Substitutions in a minibinder against a Crossiella transcriptional regulator

The target is a winged helix-turn-helix transcriptional regulator from Crossiella.

Target sequence, possibly a single domain: MADNDDGWPHMAEISRKLAGEWVVPVLAVLSKGPLRYTRLASRIRHAGPESGRPEGERVLHDRTLTNTLRSMEARGLVRRHEIDSSVPPVVVYELTDAARSLIATMRSIGK

Starting binder sequence: MEEKVRKVREIVARHIKKFSKEGPDAESLVRAAKNLLSSILAALEQLEEGELTEKQVIKFFKFAVQAEIKAFGLEGYQKDFDELEKEVVEVIKE

Predicted structure:
């Protein structure tokens, strides 16, 4: 059924989209719905190994998370919504449909 | 808050049923609507937790609607999504 033998370009694309230590944890947490930045950061920091969190006691710094989110936005995996002009502004992140489809594909491989 | 969630689910379900009959665009319309349901339910949870205000949830949802329209190329259905948005926003304000 599947076109696995012809899937190498698709796999290369997946690998590039998932590059980065914290990309999978961000996908896992946002798969449950959009989150304001502070809540997203908190849930990633408290996530267990089921979210794909890097092994060991790696600390997630805010700079690392914001750089990861910027990269994921550039790759079309997340959308960033600056939803008001308060100081500091409130920003909400959510997965794109492309990211949701990527997650569905990855879950089917694990079966 | 449970009542708002119930009403929002009913509103989106009704629009999904209507969208499912739109011929070649049905799949995209239904996917967009399902994404919007997921988005608003998560935002309502954050409203209940005090992480977002009512105004912030409304503004987020309006942005999310336009983002889904653009992502799926559904600009021809702007009026249908405006209707869905208005109904959901009215529930949020109740």

Every structure and every verdict on binding here comes from computation, not measurement.

1. Is E51Q expected to weaken binding? In the starting design, our first parent, the binder's loop residue E51 forms salt bridges with target R36 and R39 and a hydrogen bond with T38. Yes, weaker binding is predicted. Glutamine keeps a backbone hydrogen bond to R36 and still rests against R39, but the salt bridges and the T38 bond disappear, suggesting that this basic patch prefers a negative charge.

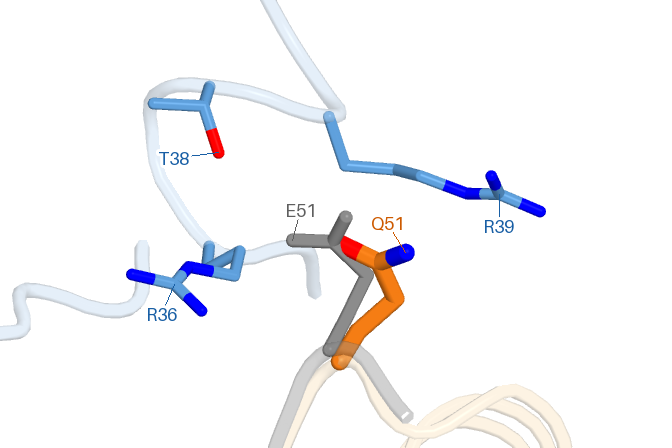
E51Q beside target R36, T38 and R39, with the old side chain gray, the new one orange and target residues blue. Here and below, any dashes link polar atoms that lie close in one sampled model; the text follows the consensus of the predictions, so the two can differ.

2. Would S39Y with Q56F mature predicted affinity? Binder S39 touches target P34 and hydrogen-bonds to E94, while binder Q56 lies against target I83 and V90 and hydrogen-bonds to D84. No, predicted affinity falls sharply, and the variant cannot be placed reliably on the target. Aromatic rings may crowd these polar sites, though neither substitution can be blamed alone.

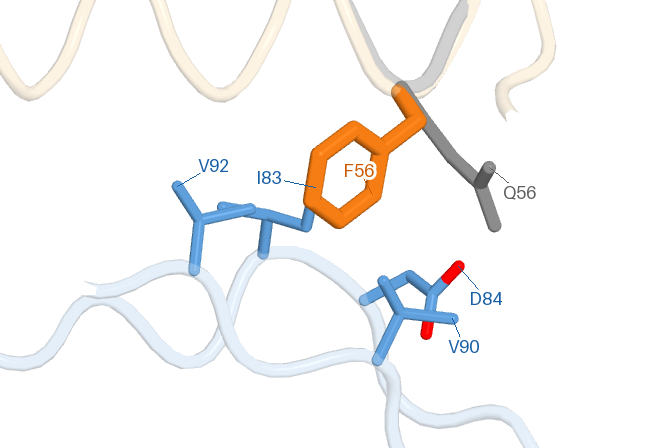
Q56F, overlaid on the parent's pose, near target I83, D84, V90 and V92.

3. Is N35R positive, negative or neutral for computed affinity? N35, in the binder's second helix, hydrogen-bonds to target D97 and leans on R100. Negative, the prediction says. Arginine makes a salt bridge with D97, but the R100 contact goes, as does that between binder F60 and target E94. A long cation may sit poorly so near R100.

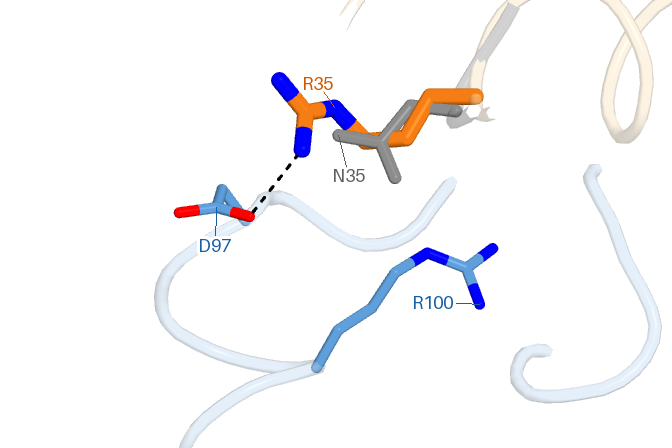
N35R with target D97 and R100.

4. Is I92V with E94Q expected to bind less well than the parent? Both residues lie at the binder's C-terminal end, and neither makes a steady contact with the target. No, better binding is predicted, and this variant becomes the parent. The new residues make no steady contact either, so the interface does not explain the gain, and we cannot say which substitution matters.

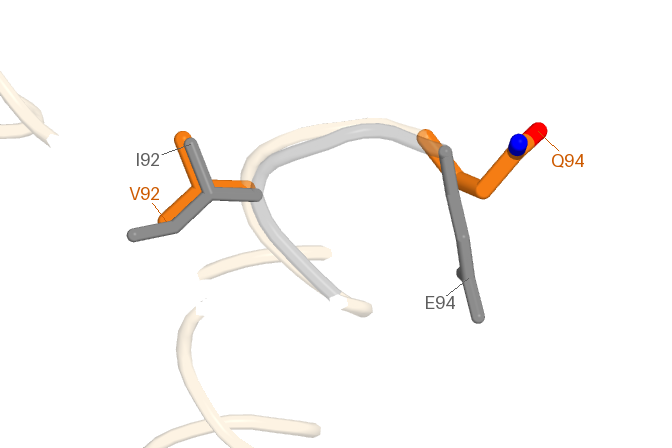
I92V and E94Q, with no target residue near enough to draw.

5. Does K59W count as affinity-maturing in the prediction? K59, in the binder's third helix, lies along target I83 and hydrogen-bonds to its backbone. No, it greatly erodes predicted affinity, leaving no dependable model of the complex. A rigid indole probably cannot copy the way a flexible lysine reaches past I83 to the backbone.

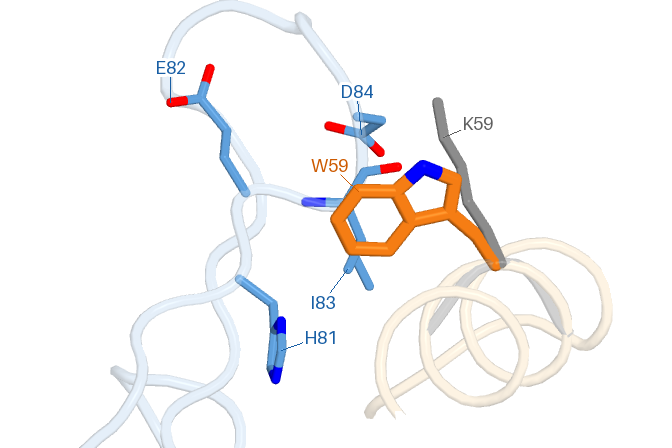
K59W, overlaid on the parent's pose, near target H81, E82, I83 and D84.

6. How would you rate A42I, where the binder's second helix sets a methyl group against target G33 and P34? Strongly negative, by prediction. No convincing binding arrangement emerges. The helix likely passes too close to this target loop to admit a branched side chain.

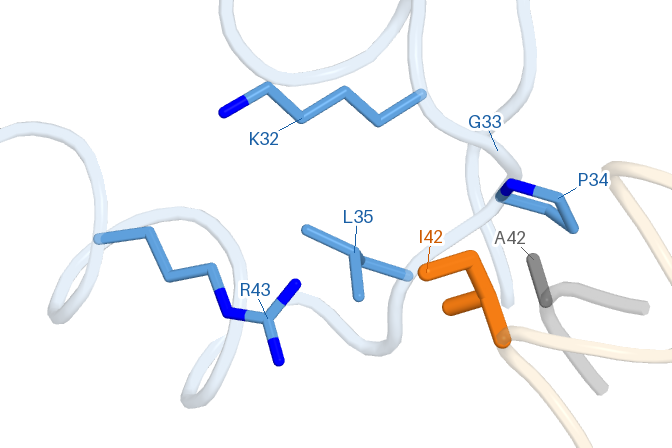
A42I with target K32, G33, P34, L35 and R43.

7. Is Q46W predicted to bind less well than the parent? Binder Q46, a turn further along, hydrogen-bonds to the backbone of target P34 and R36 and touches L35. Yes, far weaker binding is predicted, and the binder's placement becomes uncertain. Tryptophan lacks the amide's paired donor and acceptor, and may also be too bulky here.

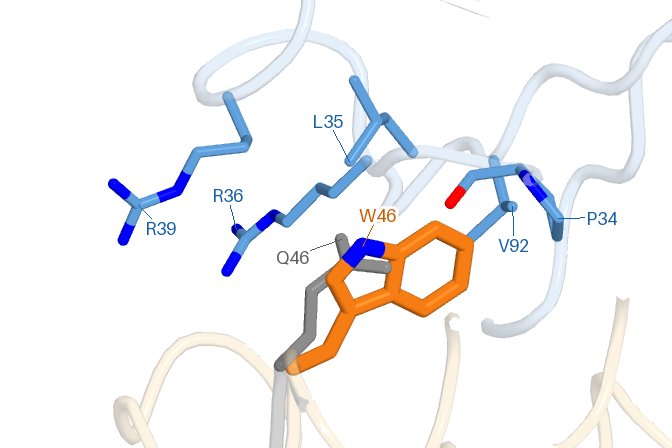
Q46W, overlaid on the parent's pose, near target P34, L35, R36 and R39.

8. Could Q56K improve predicted affinity, given that binder Q56 hydrogen-bonds to target D84 and rests on I83 and V90? No, computed affinity drops steeply, with no trustworthy pose. Lysine could in principle pair with D84, so the site seems to value the shape and neutrality of the amide above an opposite charge.

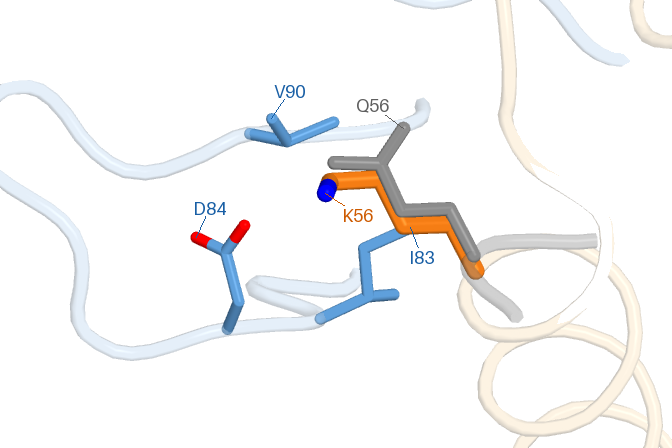
Q56K with target I83, D84 and V90.

9. Does L52F help, hurt or do nothing? This binder loop leucine sits against target R36. It is predicted to hurt binding. Phenylalanine keeps R36 and reaches target V92, but binder S39 leaves target P34, and binder Q46 loses both target L35 and its bond to the R36 backbone. The larger ring appears to gain its contact by nudging the second helix aside.

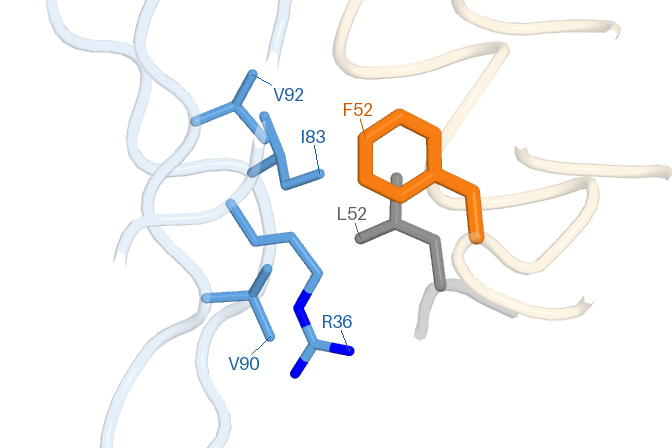
L52F with target R36, I83, V90 and V92.

10. Is R31H expected to loosen binding? R31, in the binder's second helix, makes a salt bridge with target D97 and a hydrogen bond with S101. Yes, a large loss is predicted, and the model settles on no clear complex. Histidine, shorter and mostly uncharged, presumably cannot serve both partners.

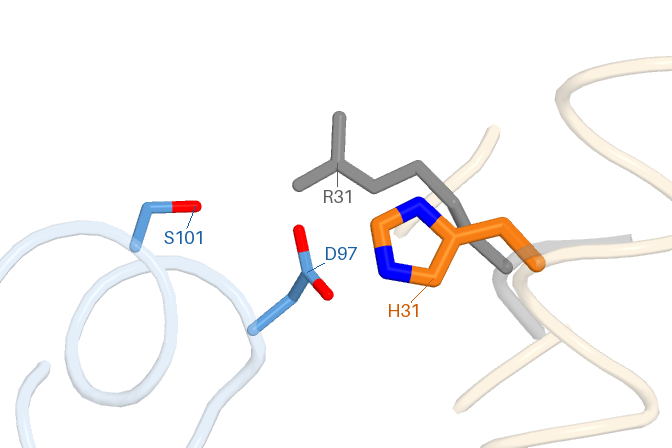
R31H with target D97 and S101.

11. Would E49M with Q56L raise predicted affinity? Binder E49 forms a salt bridge with target R39, and binder Q56 meets target I83, D84 and V90. No, modelled affinity is much lower, and the pose is unreliable. Both substitutions remove a polar group that had a partner, a plausible cause, although their separate costs are unknown.

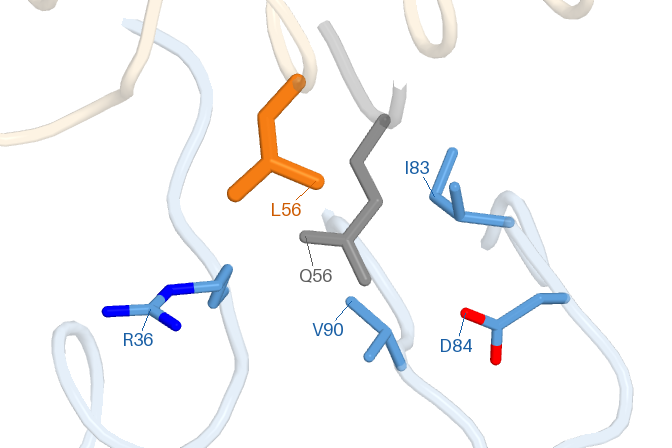
Q56L with target R36, I83, D84 and V90.

12. What rating does S38E deserve, when binder S38 only grazes target G33, P34 and R100? Neutral, most likely: predicted affinity is about the same, and the parent stays. Glutamate touches G33, hydrogen-bonds to its backbone and forms a salt bridge with R100. Perhaps these gains only repay the cost of ordering the side chain and stripping away its water.

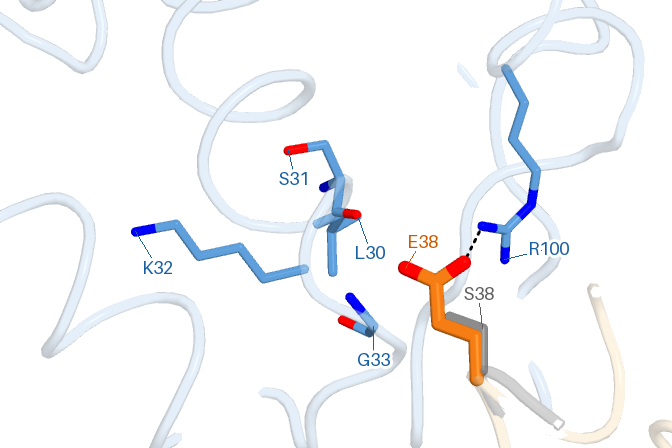
S38E with target K32, G33 and R100.

13. Would R31K be predicted to bind less well than the parent, whose arginine engages target D97 and S101? Yes, weaker binding is expected. Lysine preserves the D97 salt bridge but loses S101, and binder F60 slips off target E94. Since histidine fares much worse, charge seems to supply part of what is needed, and arginine's reach and branching hydrogen bonds the rest.

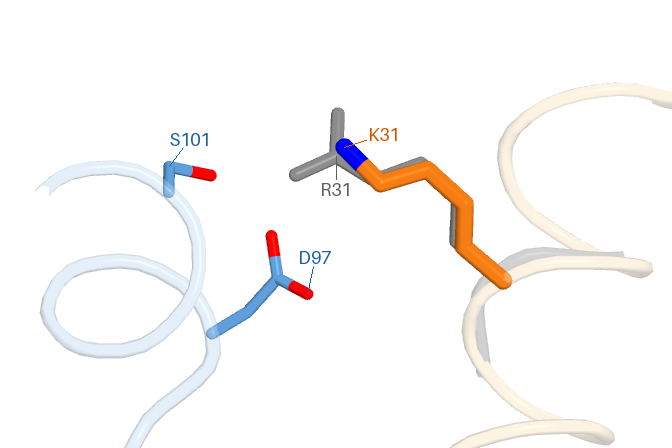
R31K with target D97 and S101.

14. Is F63Q predicted to be an affinity-maturing change? F63, in the binder's third helix, lays its ring against target H81 and I83. Yes, computed affinity improves, and the substitution is carried forward. Glutamine still touches H81 and now hydrogen-bonds to it and to the backbone of target E82. These bonds apparently outweigh the lost I83 packing and two other losses: binder S39 no longer touches target P34, and binder K59 gives up its bond to the I83 backbone.

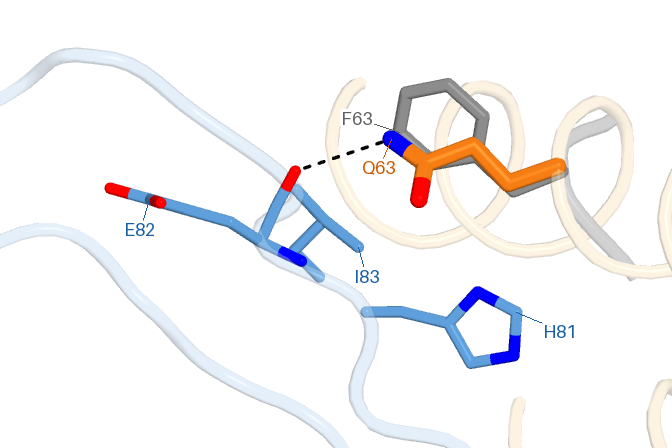
F63Q with target H81, E82 and I83.

15. Is A42G a gain, a loss or neither? It removes the binder methyl group that rests on target G33 and P34. A gain in predicted affinity, so this variant is the new parent. Glycine hardly meets that loop, but binder E45 and E49 gain salt bridges with target R43, and binder L52 reaches target V92. Meanwhile binder Q46 loses its bonds to the target backbone, and binder Q63 its packing against target H81. Less bulk may let the helix settle differently, which also fits the result with isoleucine.

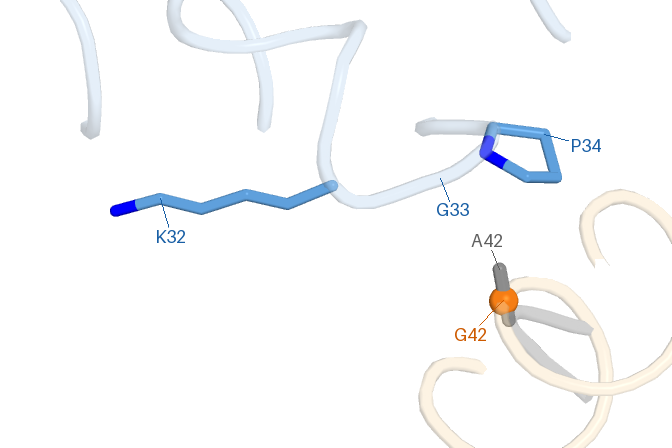
A42G with target K32, G33 and P34.

16. Is S39F with A64W predicted to weaken binding? Binder S39 hydrogen-bonds to target E94, and binder A64, in the third helix, just brushes target H81 and E94. Yes, much weaker binding is expected, with no credible docking. As with S39Y, crowding and a lost hydrogen bond are plausible, but again a second substitution clouds the cause.

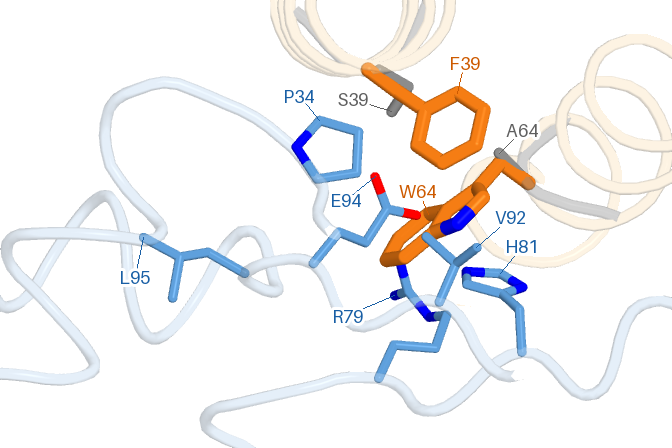
A64W and S39F, overlaid on the parent's pose, near target P34, R79, H81 and E94.

17. Might L52E with A67V mature computed affinity? Binder L52 now lies against target R36 and V92, and binder A67 against target R79. No, predicted affinity erodes severely, and no pose can be trusted. A carboxylate may suit V92 poorly, or valine may crowd R79 and strain the third helix; the pair cannot tell us which.

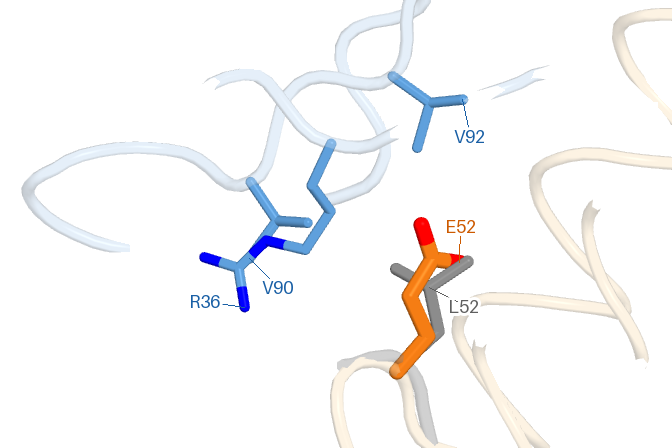
L52E, overlaid on the parent's pose, near target R36, V90 and V92.

18. Would you call S38I positive, negative or neutral, now that binder S38 hydrogen-bonds to target R100? Neutral for predicted affinity, so serine stays. Isoleucine trades that bond for packing against R100, and binder N35 loses its own bond to R100. Taken with S38E, this suggests a tolerant position.

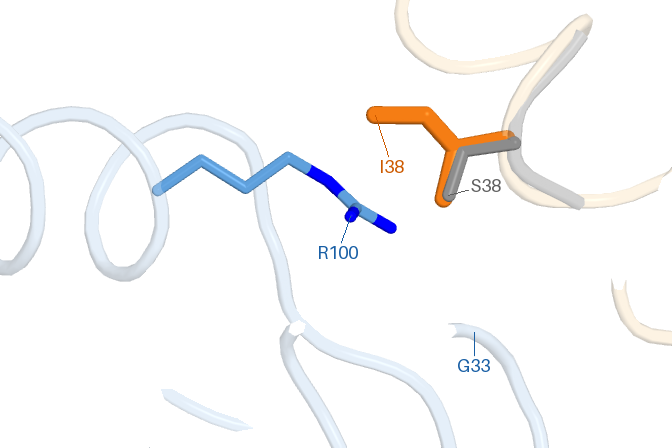
S38I with target G33 and R100.

19. Would Q46E be expected to bind less well, when binder Q46 now only skims target P34, L35, R36, R39 and R43? Yes, far weaker binding is predicted. Glutamate forms a salt bridge with target R36, hydrogen-bonds to T38 and touches R39, but the whole binder shifts. Its R31 loses target D97 and S101 and approaches the like-charged R107, its N35 leaves target D97 for K32, and its S38 bonds to target R43. The basic patch may pull the new charge in at the expense of distant anchors.

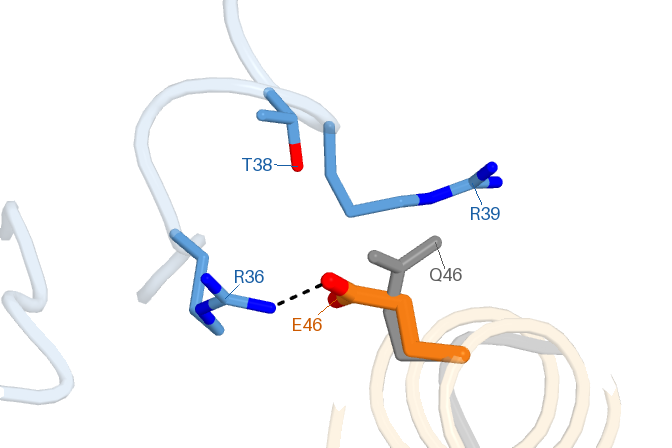
Q46E near target R36, T38 and R39, with the parent overlaid on the variant's pose.

The best design carries A42G, F63Q, I92V and E94Q. Its modelled interface is confident, and it is predicted to bind far better than the starting design.

Final binder sequence: MEEKVRKVREIVARHIKKFSKEGPDAESLVRAAKNLLSSILGALEQLEEGELTEKQVIKFFKQAVQAEIKAFGLEGYQKDFDELEKEVVEVVKQ

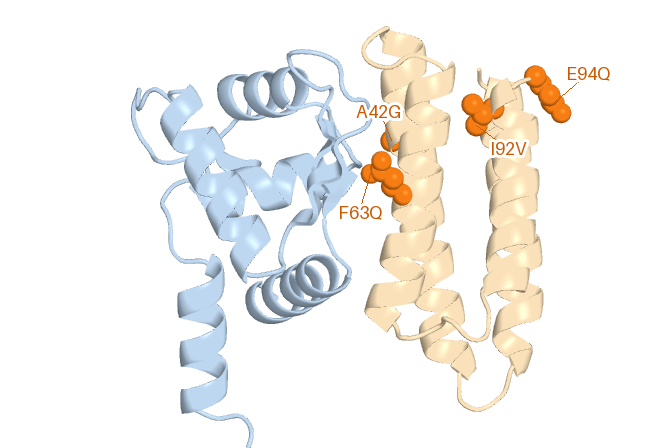
The final complex, with the target pale blue, the binder pale orange and side chains that differ from the start as orange spheres.

What, then, does this target want? Along the binder's second helix, the predictions favor arginine at 31 for target D97 and S101, asparagine at 35 for target D97 and R100, and glycine at 42 opposite target G33 and P34. Binder S39 supplies a small polar partner for target E94, while position 38 accepts varied side chains. Acidic binder residues suit the target's arginines: E45 and E49 pair with R43, and E49 also with R39. Glutamate is preferred to glutamine at binder 51, although the final model retains only its backbone bond to target R36.

Further along the binder, the predictions favor leucine at 52, lysine at 59 against target I83, and glutamines at 56 and 63 to bond with target D84, H81 and the E82 backbone. Binder F60 makes a broad nonpolar contact across target P34, H81, I83 and V92, and binder E68 pairs with target R79, though neither is tested by substitution. The predictions discourage added bulk at binder 42, 46, 52 and 59, positive charge at 35 or 56, and negative charge at 46, where an attractive local salt bridge comes with the loss of anchors elsewhere.